The starting design was a 63-residue helical minibinder lying across strands and loops of a bacterial sensory rhodopsin transducer.

Target sequence: MNKEIGAKIWLIPDAYLPEIGDPNLPSHESTCILNVNDKPAKVKFTFYFEDRDPIESKEIIVLPERTWHVRLDKSEEILGVKLERNVPFAIKVESDVKIVVQHSRLDTRQPNLSYMTAIAWNVD

Starting binder: QRFPSKAYTAAGFRAFLEEYYADHGADEQLEEARNMSEAELLRILRWFIDDYPDFQEFARRNQ

Modelled complex:
Amino acid sequence: MNKEIGAKIWLIPDAYLPEIGDPNLPSHESTCILNVNDKPAKVKFTFYFEDRDPIESKEIIVLPERTWHVRLDKSEEILGVKLERNVPFAIKVESDVKIVVQHSRLDTRQPNLSYMTAIAWNVD
Amino acid sequence: QRFPSKAYTAAGFRAFLEEYYADHGADEQLEEARNMSEAELLRILRWFIDDYPDFQEFARRNQ
Repeated sequence: MNKEIGAKIWLIPDAYLPEIGDPNLPSHESTCILNVNDKPAKVKFTFYFEDRDPIESKEIIVLPERTWHVRLDKSEEILGVKLERNVPFAIKVESDVKIVVQHSRLDTRQPNLSYMTAIAWNVD
Repeated sequence: QRFPSKAYTAAGFRAFLEEYYADHGADEQLEEARNMSEAELLRILRWFIDDYPDFQEFARRNQ
């Protein structure tokens, strides 16, 4: 009996792509998805904004027992959604298979760099 | 009567994963697909037979 591990809905209330900063190490945010289960996960993002309607991504597939660190500064290529720098947003991540989601932000606008990470909020 | 798709082989599924991850700029996943064993490919393929429209479209193109 295999129990799926994780959750199918994850929320990240604070997301933000800083200005590029260091062009050799551009500022970005990553949504990190872990699928510890034995079937592929179909994962969809919904981006929420302060001043406009939400945007849904195309689905991506995270293979069994794999991770995908989704760079949001490459969201158009990966997810089919262009995200603007300096515009705050929030994220819902949905999956048909239970996953675990973490988000991180690297800000290279300052030489000392700023890095933050947190586990997303799951809805069980 | 339908002709069998070449997509339902280890080699065909590898080609699907390569196309899929190249289209998504997923370089590390693409490299893994290139090196994945046939046994692992077939193990994962079984899930893609139903409810994966990207794979179903690929299979139609690769009869």

On the binder's first helix, L17, Y20, Y21 and H24 met a patch around the target's I61, L63 and W68. The binder's E32 and E40 formed salt bridges with target R66, while its third helix and the following loop set W47, F48 and Y52 around target P40. All structures and outcomes here were computed rather than measured, with each effect on binding judged from a predicted interface. Each round edited the parent, meaning the best design up to then.

## Round 1: F48Y

The binder's F48, on helix 3, rested against target P40, I61 and L63. According to the model, F48Y likely diminished binding. The tyrosine only grazed P40, and the binder's Y52 lost both its packing and its hydrogen bond there. The added hydroxyl probably fitted poorly in this nonpolar patch.

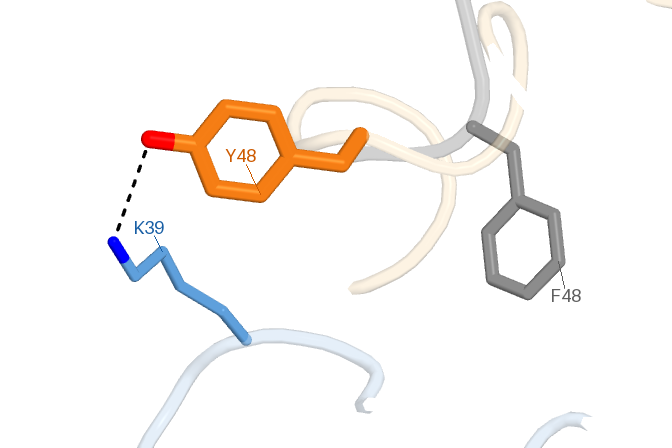
F48Y near target K39, with the old binder laid onto the new pose, the old side chain gray, the new one orange and the target blue. Each close-up shows one of several predicted models, with close polar atoms joined by dashes; the text follows the consensus of the predictions, so the two can differ.

## Round 2: Y20F, Q29D and R43Y

Y20 on helix 1 touched target I61 and hydrogen-bonded to its backbone, Q29 on helix 2 lay against target W68, and R43 on helix 3 had no consistent partner. With Y20F, Q29D and R43Y together, the binder was predicted to underperform the parent by a wide margin. It could not be placed reliably on the target, so there were no new contacts to interpret and no way to blame one edit.

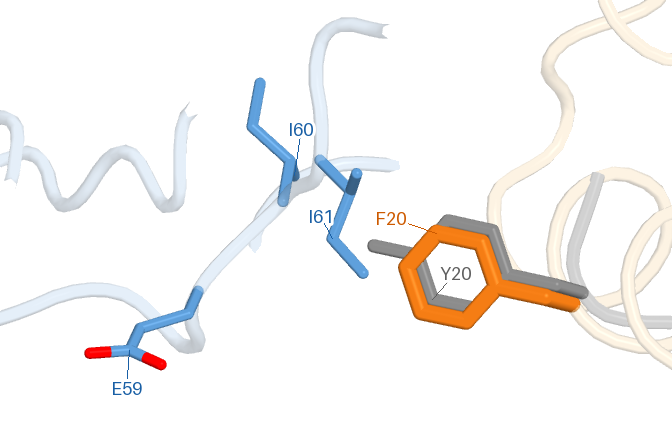
Y20F with target E59, I60 and I61.

## Round 3: W47S

W47 on helix 3 covered target K39 and P40 and hydrogen-bonded to the backbone of target D38. Predicted binding with W47S worsened sharply. Serine kept only the P40 contact, and the binder's Y21 lost its hydrogen bond, although its I44 gained a contact with target L63. Serine was presumably too small to cover this loop.

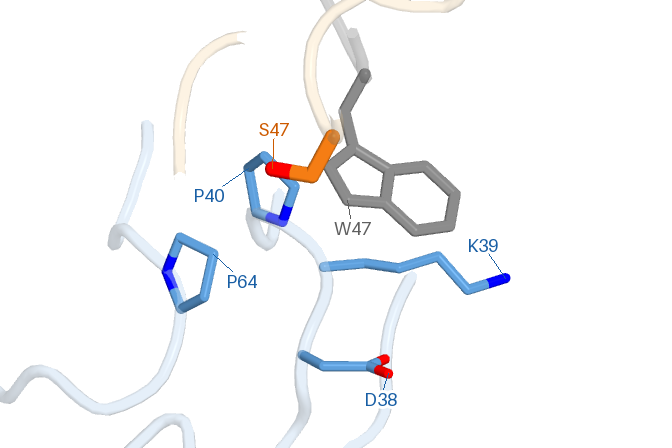
W47S with target D38, K39, P40 and P64.

## Round 4: I44T

I44, also on helix 3, leaned on target P64. When it came to I44T, modelled binding suffered. Threonine only brushed target L63 and P64, suggesting that a shorter, more polar side chain could not replace isoleucine's hydrophobic contact.

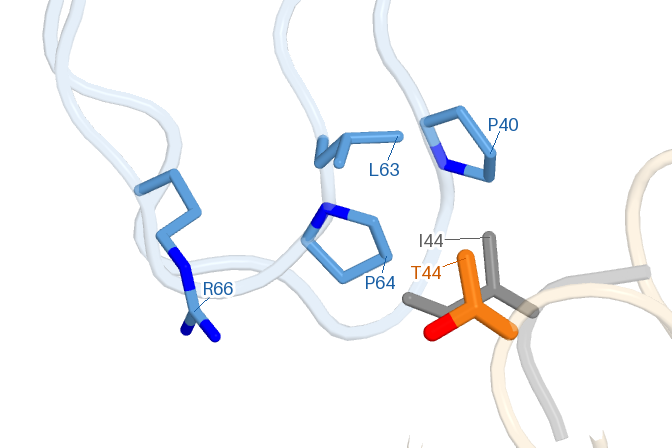
I44T with target P40, L63, P64 and R66.

## Round 5: Y21S

Y21 on helix 1 lay against target L63 and W68 and hydrogen-bonded to the backbone of target I61. With Y21S, the modelled complex seemed much more loosely bound. Serine made no lasting contact, the binder's L17 came off L63, and its Q29 shifted from W68 to L63. The ring apparently supported its neighbors' packing as well as its own.

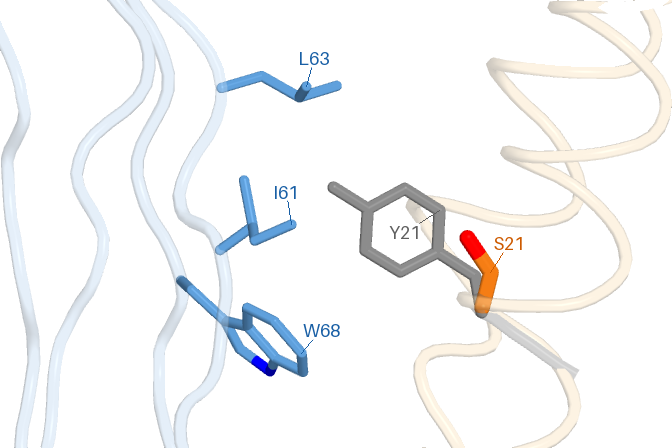
Y21S with target I61, L63 and W68.

## Round 6: Y21G

Y21G removed the same side chain altogether, and with it the reach to target I61, L63 and W68. From what the model said, this likely diminished binding greatly. Glycine found no steady partner, and a new hydrogen bond from the binder's Q29 to the I61 backbone did not compensate. As with serine, the missing ring was the likely cause.

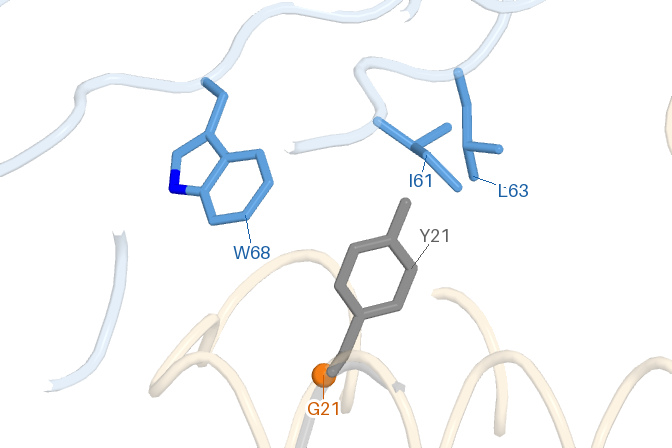
Y21G with target I61, L63 and W68.

## Round 7: D51W

D51, at the end of helix 3, hydrogen-bonded through its backbone to target K42. With D51W, the binder was predicted to perform like the parent. Tryptophan touched target P40, K42 and I61 and hydrogen-bonded to target D96. However, the binder's Y52 lost its hold on P40 and its Y21 lost a hydrogen bond, so gains and losses may have cancelled.

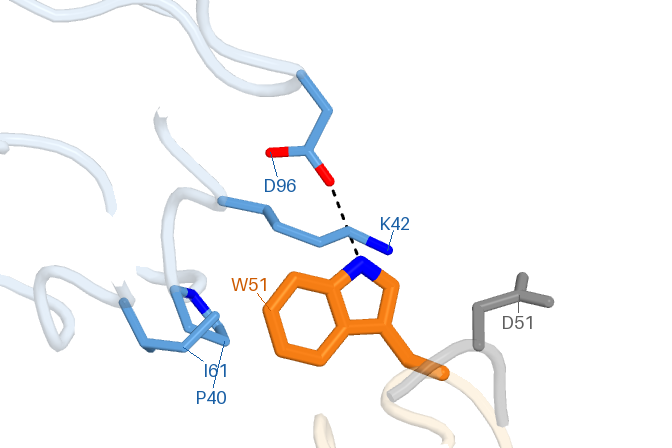
D51W with target P40, K42, I61 and D96.

## Round 8: D23A

D23 on helix 1 only skimmed target E77. Computed binding with D23A held. Alanine was just as peripheral, suggesting that the acid contributed little. The hydrogen bond from the binder's Y21 disappeared here too, at no evident cost.

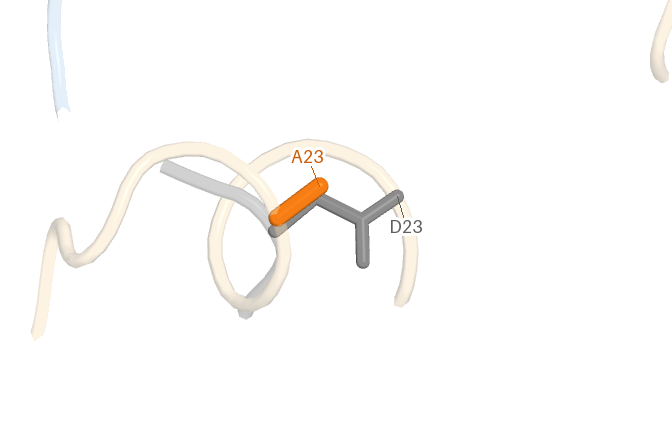
D23A, with no target residue close enough to draw.

## Round 9: Y52W

Y52, in the loop after helix 3, contacted target P40, K42 and I61 and hydrogen-bonded to the P40 backbone. In the case of Y52W, predicted binding suffered. Tryptophan retained only I61, probably because its larger ring system could not settle where the single ring had.

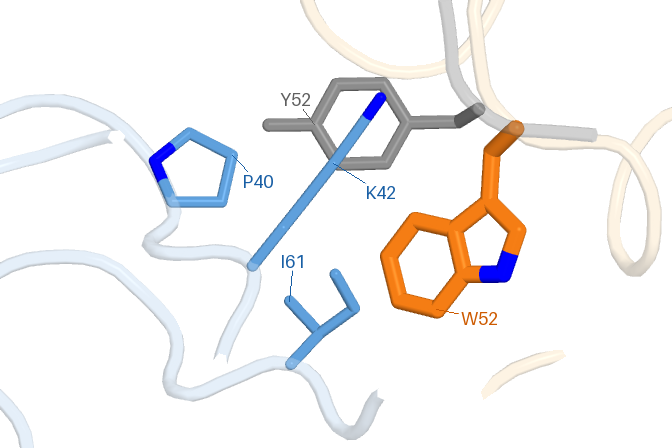
Y52W with target P40, K42 and I61.

## Round 10: E40V

E40 on helix 3 formed a salt bridge with target R66. With E40V, the modelled complex seemed just as tightly bound. Valine scarcely reached R66, and the binder's Y21 again lost its hydrogen bond. The bridge may have been dispensable because the binder's E32 still paired with that arginine. The starting design remained the parent.

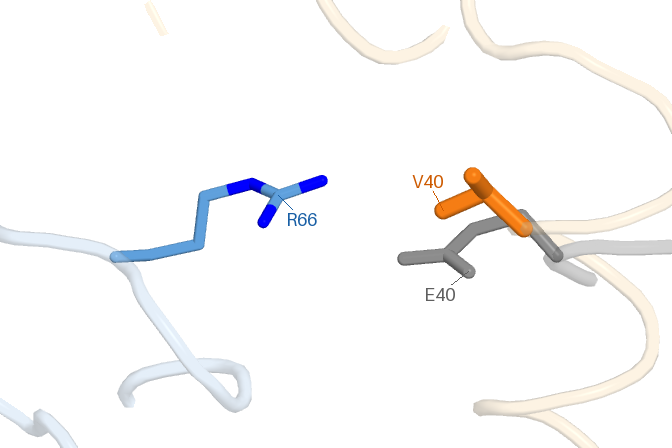
E40V with target R66.

## Round 11: H24K

H24, at the end of helix 1, sat against target K58, W68 and I78. The model indicated that H24K likely enhanced binding, and the edit was carried forward. Lysine kept W68 and I78 and added a hydrogen bond to the I78 backbone, while the K58 contact and the binder's Y21 hydrogen bond dropped out. Its flexible chain plausibly preserved packing while bringing an amine to a backbone carbonyl.

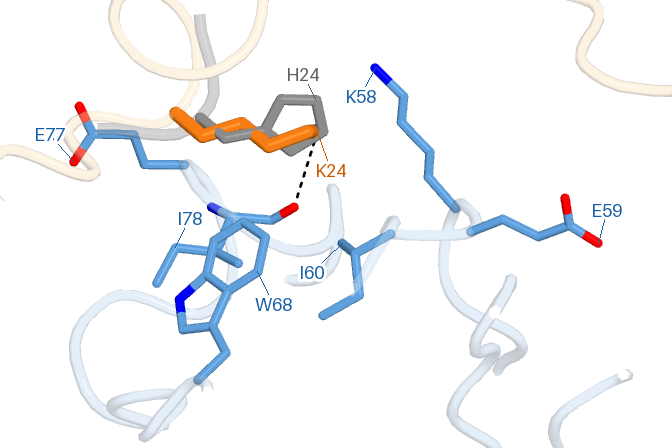
H24K with target K58, I60, W68, E77 and I78.

## Round 12: G25V

G25, in the loop after helix 1, lay just within reach of target E77. With G25V, the binder was predicted to fall far short of its new parent. Valine contacted target I61 and the nearby interface rearranged. The binder's Y21, D23 and K24 gained contacts, but its L17 left target L63 and its Y20 lost I61. Glycine may have allowed a turn that a branched residue could not adopt.

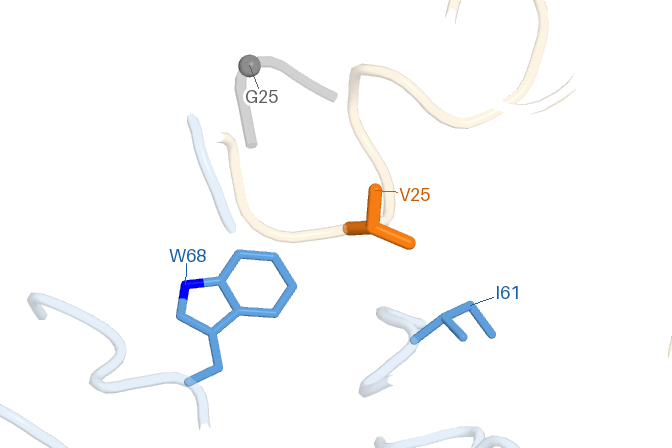
G25V with target I61 and W68, the old binder laid onto the new pose.

## Round 13: L45A

L45 on helix 3 had no regular contact with the target. As for L45A, predicted binding was unaffected. Alanine made no contact either, consistent with a position outside the interface, and the edit was not kept.

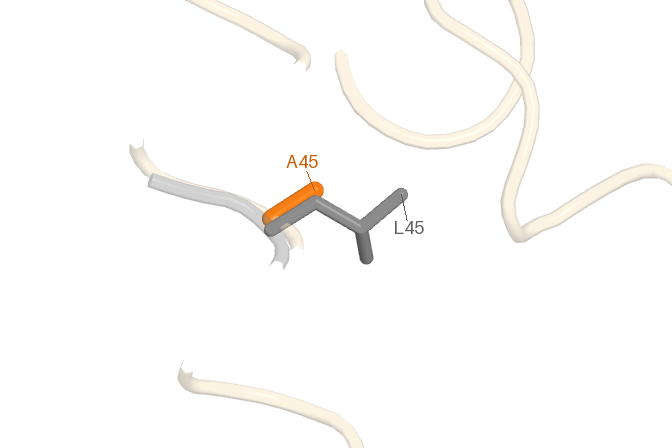
L45A, with no target residue near enough to show.

## Round 14: E32D

E32 on helix 2 lay against target R66 and formed a salt bridge with it. With E32D, the modelled complex seemed more tightly bound, and the edit joined H24K in the parent. Aspartate kept both interactions. The binder's Y21 regained its hydrogen bond to target I61, while its Y20 and K24 came off target W68. A shorter bridge may have adjusted the seating, but the contacts did not clearly explain the gain.

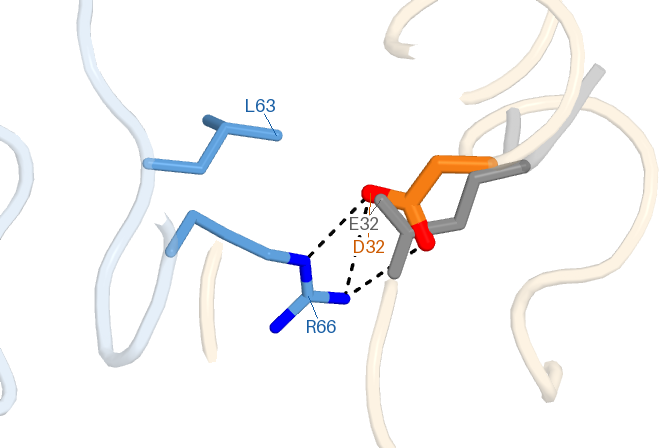
E32D with target L63 and R66.

## Round 15: F48L

The binder's F48 still spanned target P40, I61 and L63. Going by the model, F48L likely diminished binding. Leucine touched target P40 and K42 instead, the binder's I44 picked up P40 and L63, and its W47 lost the hydrogen bond to target D38. Taken with F48Y, this suggested that the site needed both phenylalanine's shape and its nonpolar character.

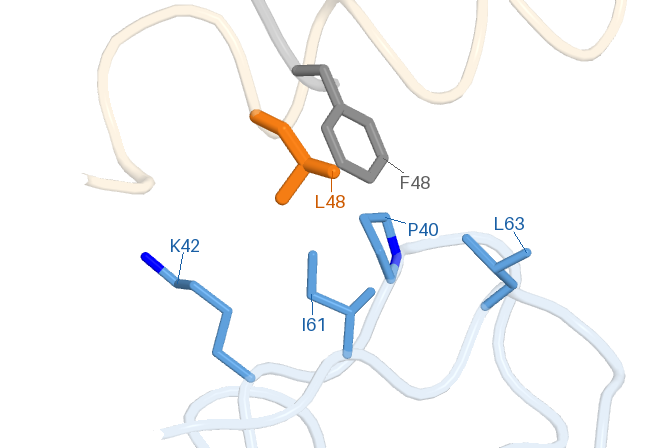
F48L with target P40, K42, I61 and L63.

## Round 16: W47Y

In the parent, W47 lay over target K39 and P40 and bonded to the backbone of target D38. With W47Y, the binder was expected to perform like the parent, which stayed unchanged. Tyrosine kept the packing without the hydrogen bond. Set beside W47S, this implied that aromatic coverage mattered more than that bond.

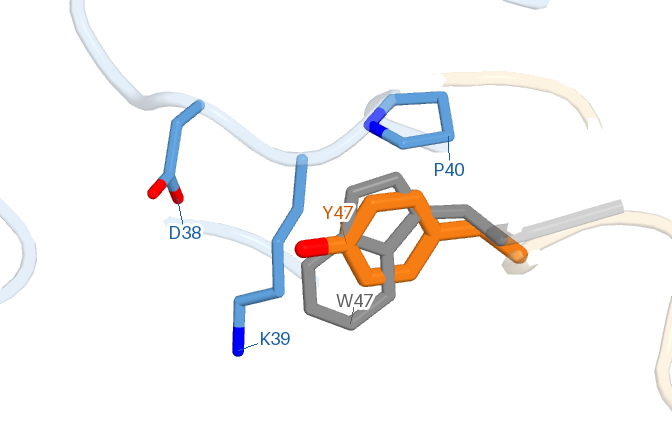
W47Y with target D38, K39 and P40.

## Round 17: D23E

The binder's D23 still made only glancing contact with target E77. Predicted binding with D23E held, and the edit was not kept. The longer acid gained no firmer contact, so, as with alanine, the position seemed to matter little.

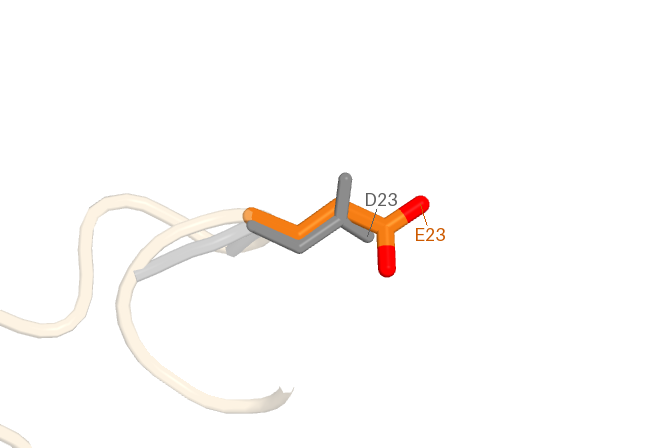
D23E, with no target residue within drawing range.

## Round 18: F13L, W47Y and Y52F

F13 on helix 1 had no stable target contact. The binder's W47 covered target K39 and P40, its Y52 touched target P40, K42 and I61, and each hydrogen-bonded to the target's backbone. With F13L, W47Y and Y52F combined, predicted binding improved, and all three were kept.

L13 stayed out of contact, while Y47 and F52 preserved the packing without those hydrogen bonds. Elsewhere on the binder, F16 reached target I61, Y20 and R43 bonded to the backbones of target E59 and D38 respectively, and Y21 came off target L63. A small repositioning may explain the gain. W47Y alone had been neutral, but the contributions within this combination could not be separated.

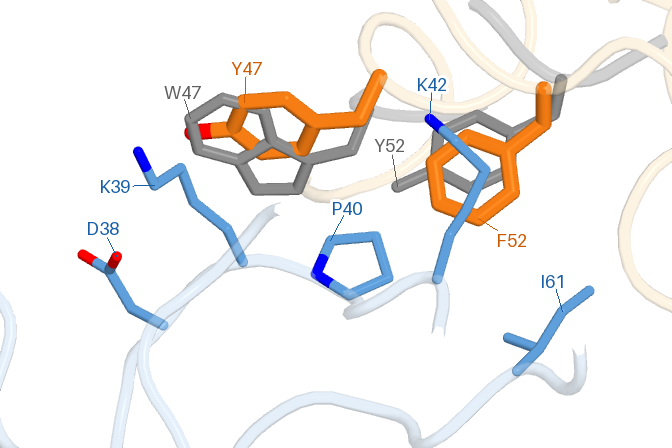
Y52F and W47Y with target D38, K39, P40, K42 and I61.

## The final design and what the predictions favor

The best design carried F13L, H24K, E32D, W47Y and Y52F. It was predicted to bind far better than the start, with a confidently modelled interface.

Final binder: QRFPSKAYTAAGLRAFLEEYYADKGADEQLEDARNMSEAELLRILRYFIDDFPDFQEFARRNQ

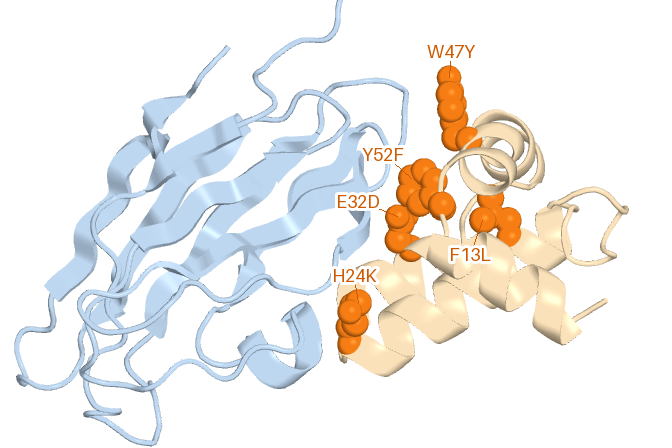
The whole final complex, with the target pale blue, the binder pale orange and the side chains that differ from the start as orange spheres.

The predictions favor aromatic side chains of suitable size over the target's P40, I61, L63 and W68. On the binder, that means tyrosine at 21, tryptophan or tyrosine at 47, phenylalanine at 48, and a single ring at 52, where phenylalanine was tried only in combination. Packing appeared to count for more than the hydrogen bonds from binder positions 21 and 47, which could be lost without a predicted penalty. The binder's Y20 also stayed against target I61, though it was never edited alone.

Around that center, the predictions favor lysine at binder position 24 to reach the backbone of target I78, aspartate at 32 to pair with target R66, isoleucine over threonine at 44, and glycine at 25. Binder positions 23, 40, 45 and 51 tolerated what was tried. The changes to avoid, by these predictions, are small residues at 21 or 47, tyrosine or leucine at 48, tryptophan at 52, and valine in the turn at 25.